The target is the subtilin biosynthesis sensor protein SpaK from unclassified Lachnospiraceae, possibly a single domain of it.

Target sequence: MFKSIDETDKFSYEDCVLTGIEKAEDGLIMDVEALIVRDNNSQNTNFTESYAGPTAIKFVDGKITDIVKAGFKYYDADGRLIKEVPDEPVVKPQWESLIKTFDGNYLPALDKGDGRYTVEIEMSEDDGTQGNSYLLTIEASGVVITWDRYLNRVGR

Starting nanobody, numbered sequentially along the chain: QVQLQESGGGSVQPGGSLTLSCAASGYTSGIYRMGWFRQAPGKENEGVAAILRASGATTYADSVKGRFTISRDNAKDTVYLRMNSLKPEDTAIYYCASRFSRLRGSSILFYWGQGTQVTVSS

All structures and binding outcomes here were predicted by computation, and none was measured in an assay.

## Trial 1: Y32R, R102Y, F110I

Together, Y32R in CDR1 and R102Y and F110I in CDR3 were predicted to strengthen binding, and this design became the baseline. Arg32 replaced a hydrogen bond to the target's Glu122 with a salt bridge and bonded to the backbone of Glu14. Tyr102 extended its position's reach from target Leu135 to Asp111, Thr118 and Glu120. Ile110 preserved the packing on target Phe72 and Tyr74 and the backbone pairing with Lys73 and Tyr75. Better charge matching and broader packing may both have helped, but no single change could be credited.

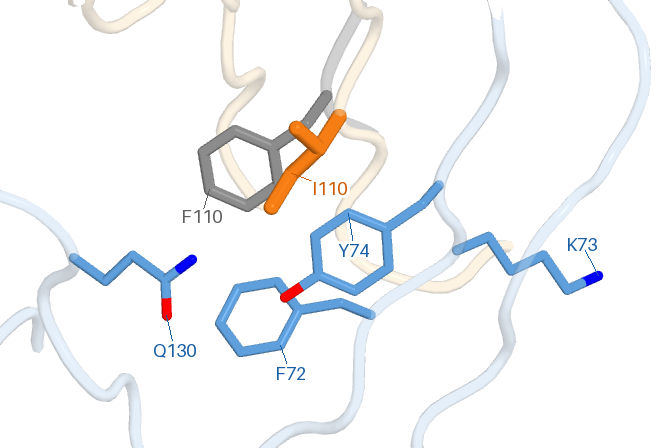
F110I beside target Phe72, Lys73, Tyr74 and Gln130, with the old side chain gray, the new one orange and target residues blue. Throughout, dashed lines are the polar contacts of just the one model drawn; only those that persist from model to model count as bonds in the text.

## Trial 2: L109N

With L109N in CDR3, the design scored level with the baseline, which stood. Leucine had rested on the target's Lys73, whereas asparagine leaned on Tyr75. A hydrophobic side chain was apparently not essential here.

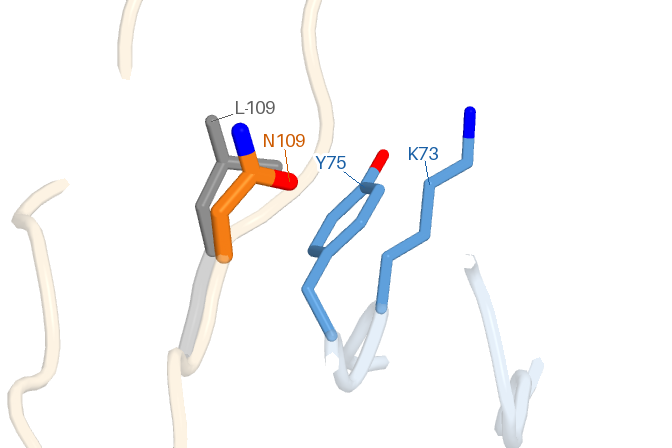
L109N with target Lys73 and Tyr75.

## Trial 3: R104Y

R104Y in CDR3 left predicted binding about the same and was not kept. Arginine had formed a salt bridge with target Asp111 and a hydrogen bond to the Lys112 backbone, while tyrosine found no lasting contact. Those bonds seemed to add little, as is common when water competes for charged groups.

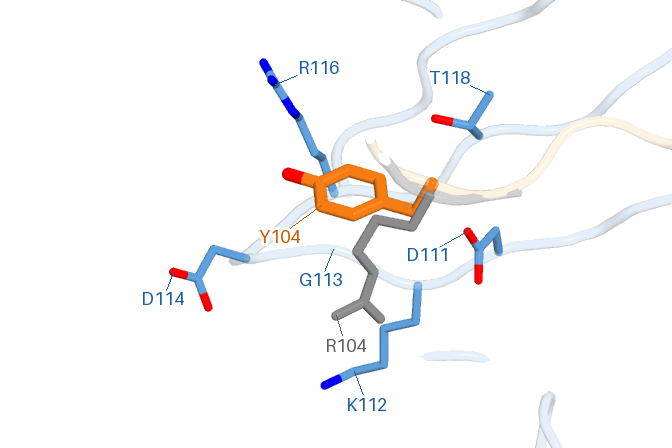
R104Y near target Asp111, Lys112 and Arg116.

## Trial 4: R32D, A54E, S107G

Combining R32D in CDR1, A54E in CDR2 and S107G in CDR3 was predicted to weaken binding, so the baseline stayed. The nanobody shifted on the target. Asp32 lost the salt bridge to target Glu122. Glu54 bonded to target Ser12 and Arg38 but brought its negative charge close to Glu14, and Gly107 gave up packing on target Phe72 and Lys73. Adding acids to an acidic surface was a plausible cause, though the effects could not be separated.

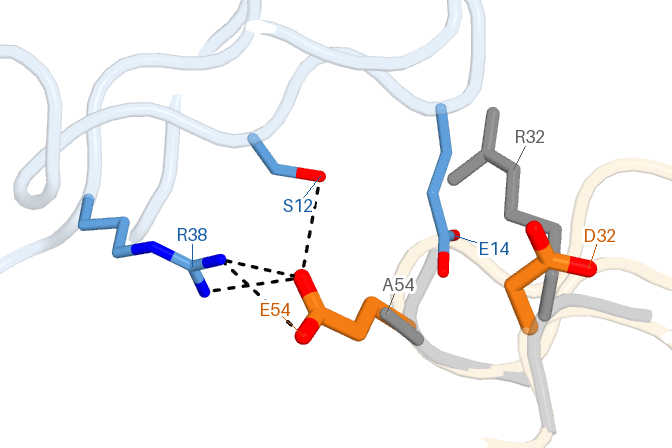
A54E and R32D near target Ser12, Glu14 and Arg38, with the old binder laid onto the new pose.

## Trial 5: Y102H, S107Y, I108N

The CDR3 changes Y102H, S107Y and I108N scored far below the baseline and were discarded. His102 lost tyrosine's contacts with target Asp111, Thr118 and Glu120, lying on Ala70 and Leu135. Tyr107 touched target Lys73 but not Phe72. Asn108 kept the backbone pairing with target Lys73 and bonded to Gly71, yet put a polar amide against Phe72. Poorer nonpolar packing may have contributed, with each change's share unknown.

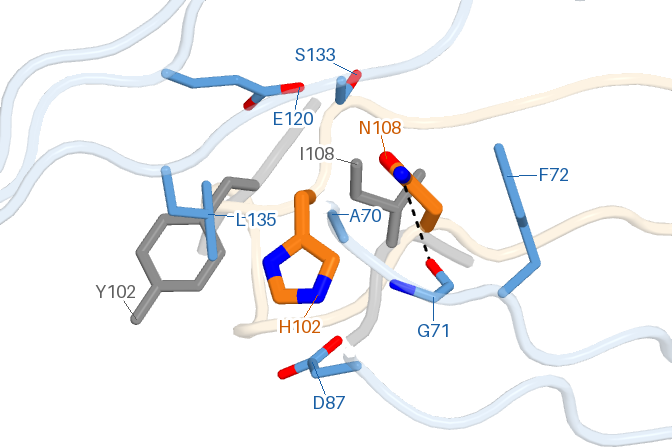
I108N and Y102H among target Ala70, Gly71, Phe72, Glu120 and Leu135.

## Trial 6: R104D

Reversing a CDR3 charge with R104D made no clear difference to predicted binding, and Arg104 remained. The salt bridge to target Asp111 gave way to a backbone hydrogen bond and a close approach of like charges. Elsewhere, binder Lys65 paired with target Asp126. Since basic, aromatic and acidic residues all scored alike, position 104 appeared to matter little.

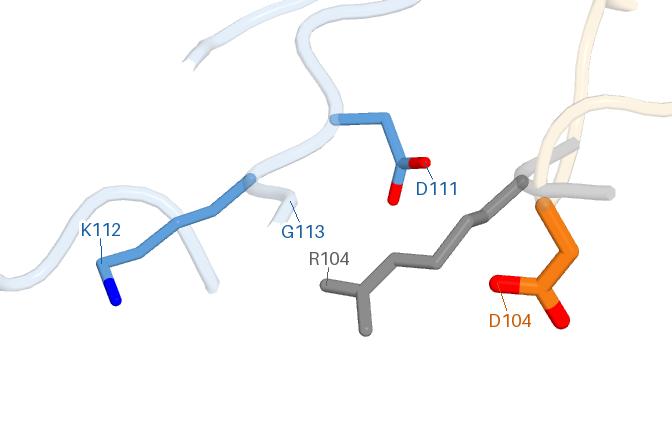
R104D beside target Asp111, Lys112 and Gly113.

## Trial 7: R32Y, A50R, R99P

A large weakening of binding was predicted for R32Y in CDR1, A50R in CDR2 and R99P in CDR3, and the set was dropped. The complex could not be placed reliably, so only the old contacts offered clues. Arg32 had paired with target Glu122, and Arg99 with Glu120 while also bonding to Gly131 and Ser133. Losing both arginines could have undone this network. Proline might also have distorted the loop, and a bulky Arg50 might have crowded the interface.

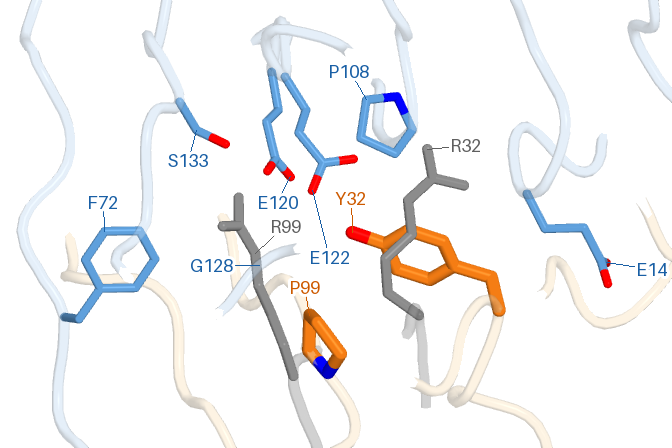
R99P and R32Y with target Glu14, Glu120, Glu122 and Ser133.

## Trial 8: Y111S

Y111S in CDR3 scored below the baseline and was not carried forward. The tyrosine had packed against the target's Tyr75, which the short serine only grazed. Binder Ser55 also lost its backbone hydrogen bond to target Asp15. The missing ring contact was the likeliest explanation.

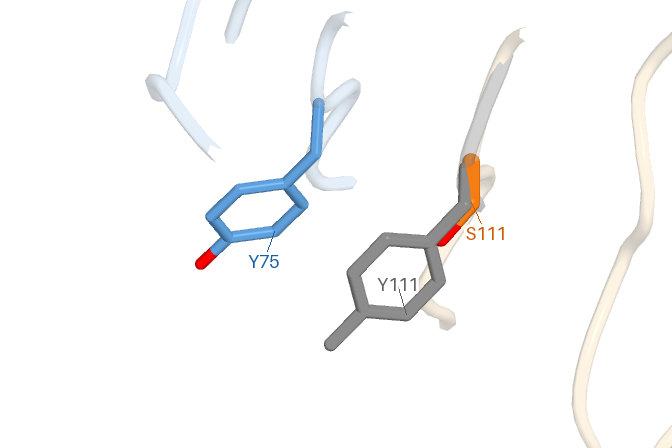
Y111S opposite target Tyr75.

## Trial 9: S107G

On its own, S107G in CDR3 was predicted to strengthen binding, giving a new baseline. Serine had packed on target Phe72 and Lys73, while glycine merely brushed Gly71 and Asp87. Binder Tyr102 now reached target Ala70 and hydrogen-bonded to Asp87, although binder Arg99 lost its salt bridge to Glu120. Glycine permits backbone angles that other residues resist, so it may have let the loop settle better. The loss in trial 4 therefore probably arose from the accompanying acidic changes.

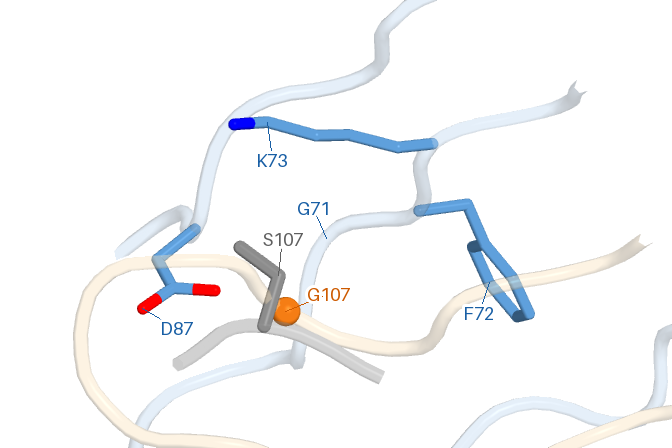
S107G near target Gly71, Phe72, Lys73 and Asp87.

## Trial 10: I108V

Shortening a CDR3 side chain with I108V was predicted to weaken binding, and isoleucine stayed. Valine still met target Phe72 and paired with the Lys73 backbone, but lost the packing on Ala70 and the backbone bond to Gly71. Isoleucine's extra carbon seemed to fill useful space at the end of the target strand.

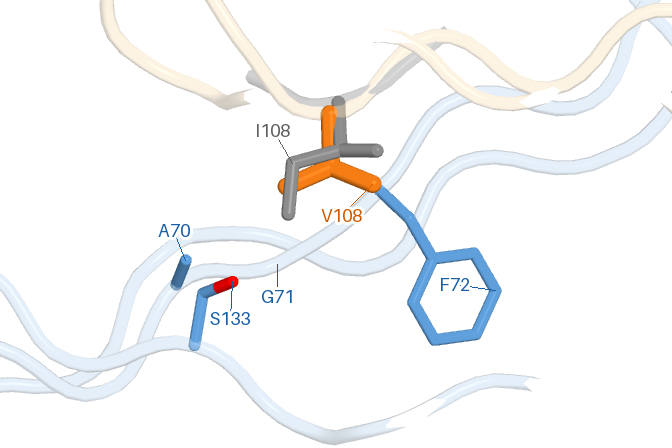
I108V with target Ala70, Gly71, Phe72 and Ser133.

## Trial 11: A50S

The CDR2 change A50S scored on a par with the baseline and was not adopted. Alanine had only skimmed target Gly128, and serine made no persistent contact. Binder Arg99 regained target Glu120 while binder Tyr102 lost Asp87, suggesting that these alternative arrangements were of similar value.

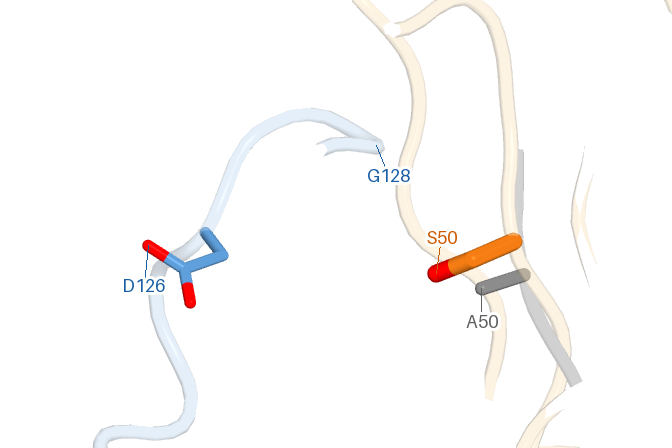
A50S near target Asp126 and Gly128.

## Trial 12: G107A

G107A in CDR3 scored below the baseline, so glycine was retained. Alanine packed on target Lys73, much as serine had, and binder Tyr102 lost its contacts with target Ala70 and Asp87. Glycine had now outscored both small alternatives, pointing to loop shape rather than direct contact as what mattered here.

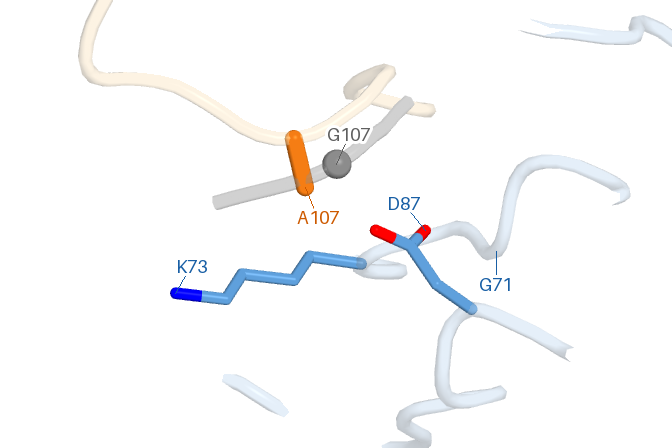
G107A beside target Gly71, Lys73 and Asp87.

## Trial 13: A54T, A97Y, G105D

Binding was predicted to strengthen with A54T in CDR2 plus A97Y and G105D in CDR3, and all three entered the baseline. Thr54 kept alanine's packing on target Glu14 and added a hydrogen bond to Asp15, a sensible role for a neutral hydroxyl beside acids. Tyr97 reached target Gln130, where alanine had made no lasting contact. Asp105, like glycine, hardly met target Lys73. The added contacts offered a plausible explanation, but no change was tested alone.

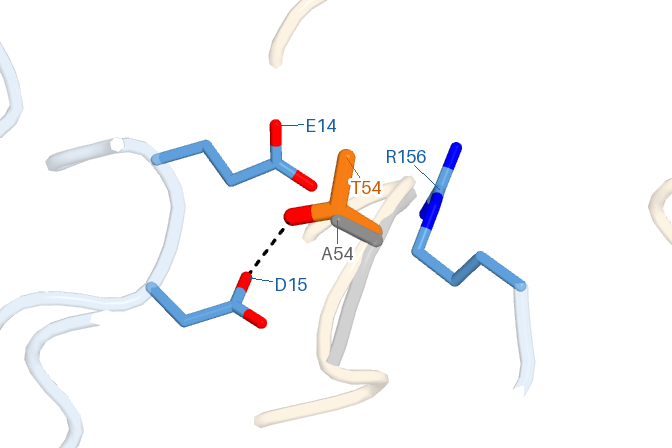
A54T with target Glu14, Asp15 and Arg156.

## Trial 14: R33N

R33N in CDR1 was predicted to weaken binding and was set aside. Arginine had formed a salt bridge with target Glu122 and bonded to the Met123 backbone, whereas the shorter, neutral asparagine only grazed Gln130. The nanobody moved, and binder Thr54 and Ser55 lost their bonds to target Asp15. Arg33 thus appeared to anchor the binder's position.

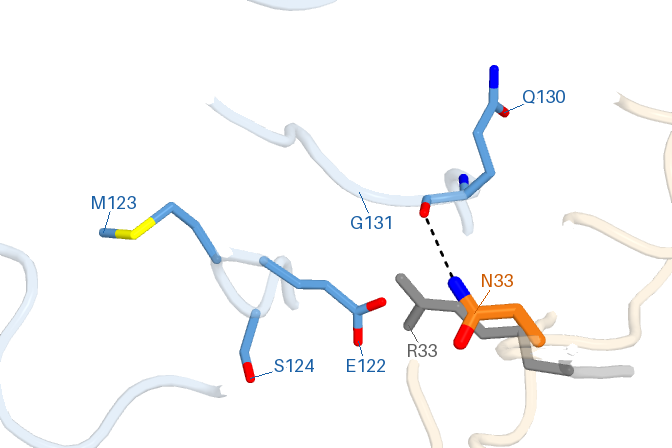
R33N near target Glu122, Met123 and Gln130.

## Trial 15: L52M

With L52M in CDR2, the design scored below the baseline, and leucine was kept. Both side chains packed on target Tyr106, so the direct contact did not explain the loss. Binder Ser55 did let go of target Asp15, and binder Arg32 no longer packed on Glu122. The more flexible methionine may have supported its neighbours less well.

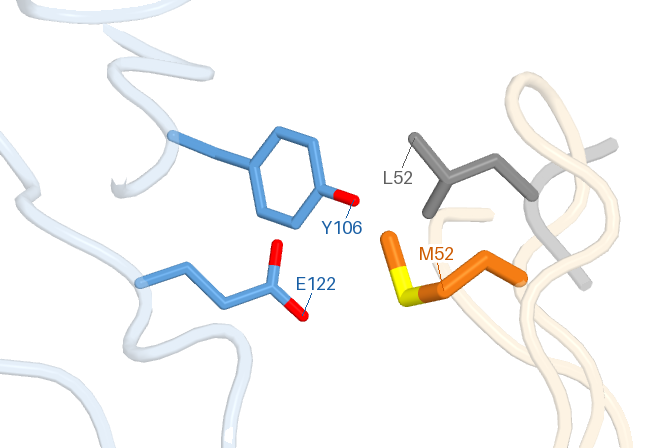
L52M with target Tyr106 and Glu122.

## Trial 16: Y102F

Removing a CDR3 hydroxyl with Y102F was predicted to weaken binding, so tyrosine remained. Phenylalanine could not hydrogen-bond to target Asp87. It kept Leu135 but left Ala70 for Asp111, Thr118 and Glu120, the contacts tyrosine had made in trial 1. The hydroxyl probably helped, although trial 11 had lost the Asp87 bond without a clear cost.

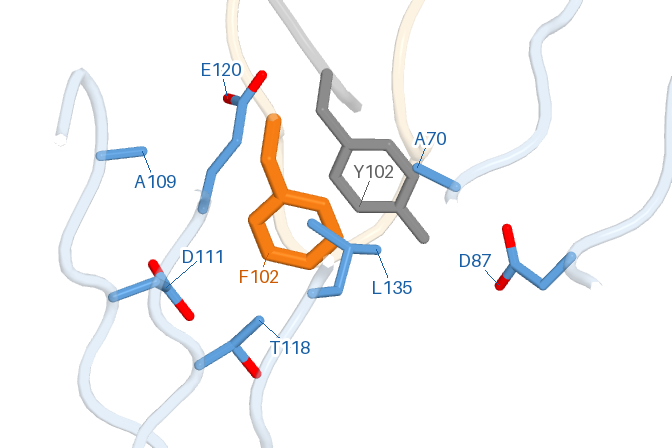
Y102F among target Ala70, Asp87, Asp111, Thr118, Glu120 and Leu135.

## The final design

The best design came from trial 13 and carried Y32R, A54T, A97Y, R102Y, G105D, S107G and F110I. It scored far above the starting nanobody, with a confidently predicted interface.

Final sequence: QVQLQESGGGSVQPGGSLTLSCAASGYTSGIRRMGWFRQAPGKENEGVAAILRTSGATTYADSVKGRFTISRDNAKDTVYLRMNSLKPEDTAIYYCYSRFSYLRDSGILIYWGQGTQVTVSS

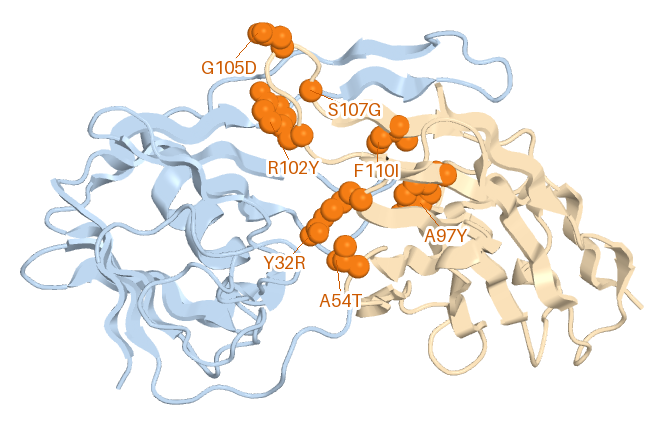
The whole final complex, with the target pale blue, the binder pale orange and side chains that differ from the start as orange spheres.

## What the target wants

The predictions favored backbone pairing of binder Ile108, Ile110 and framework Trp112 with the target's Gly71 to Ala77 stretch, backed by nonpolar packing. The binder did better with isoleucine than valine at 108, with tyrosine than serine at 111 against target Tyr75, and with glycine just before the paired segment at 107.

They also favored positive charge around target Glu122, supplied by binder Arg32, Arg33 and Arg99, though only Arg33 was tested alone. Tyrosine suited binder position 102 near target Leu135 and Asp87, and leucine suited 52 against target Tyr106. Neutral hydroxyls at binder 54 and 55 accompanied the best result beside target Glu14 and Asp15.

Binder positions 104 and 109 tolerated the changes tried, and 50 accepted serine. The predictions argued against removing the arginines near target Glu122, trimming the side chains that pack along the strand, adding a side chain at binder 107 and, less certainly, placing acids near target Glu14.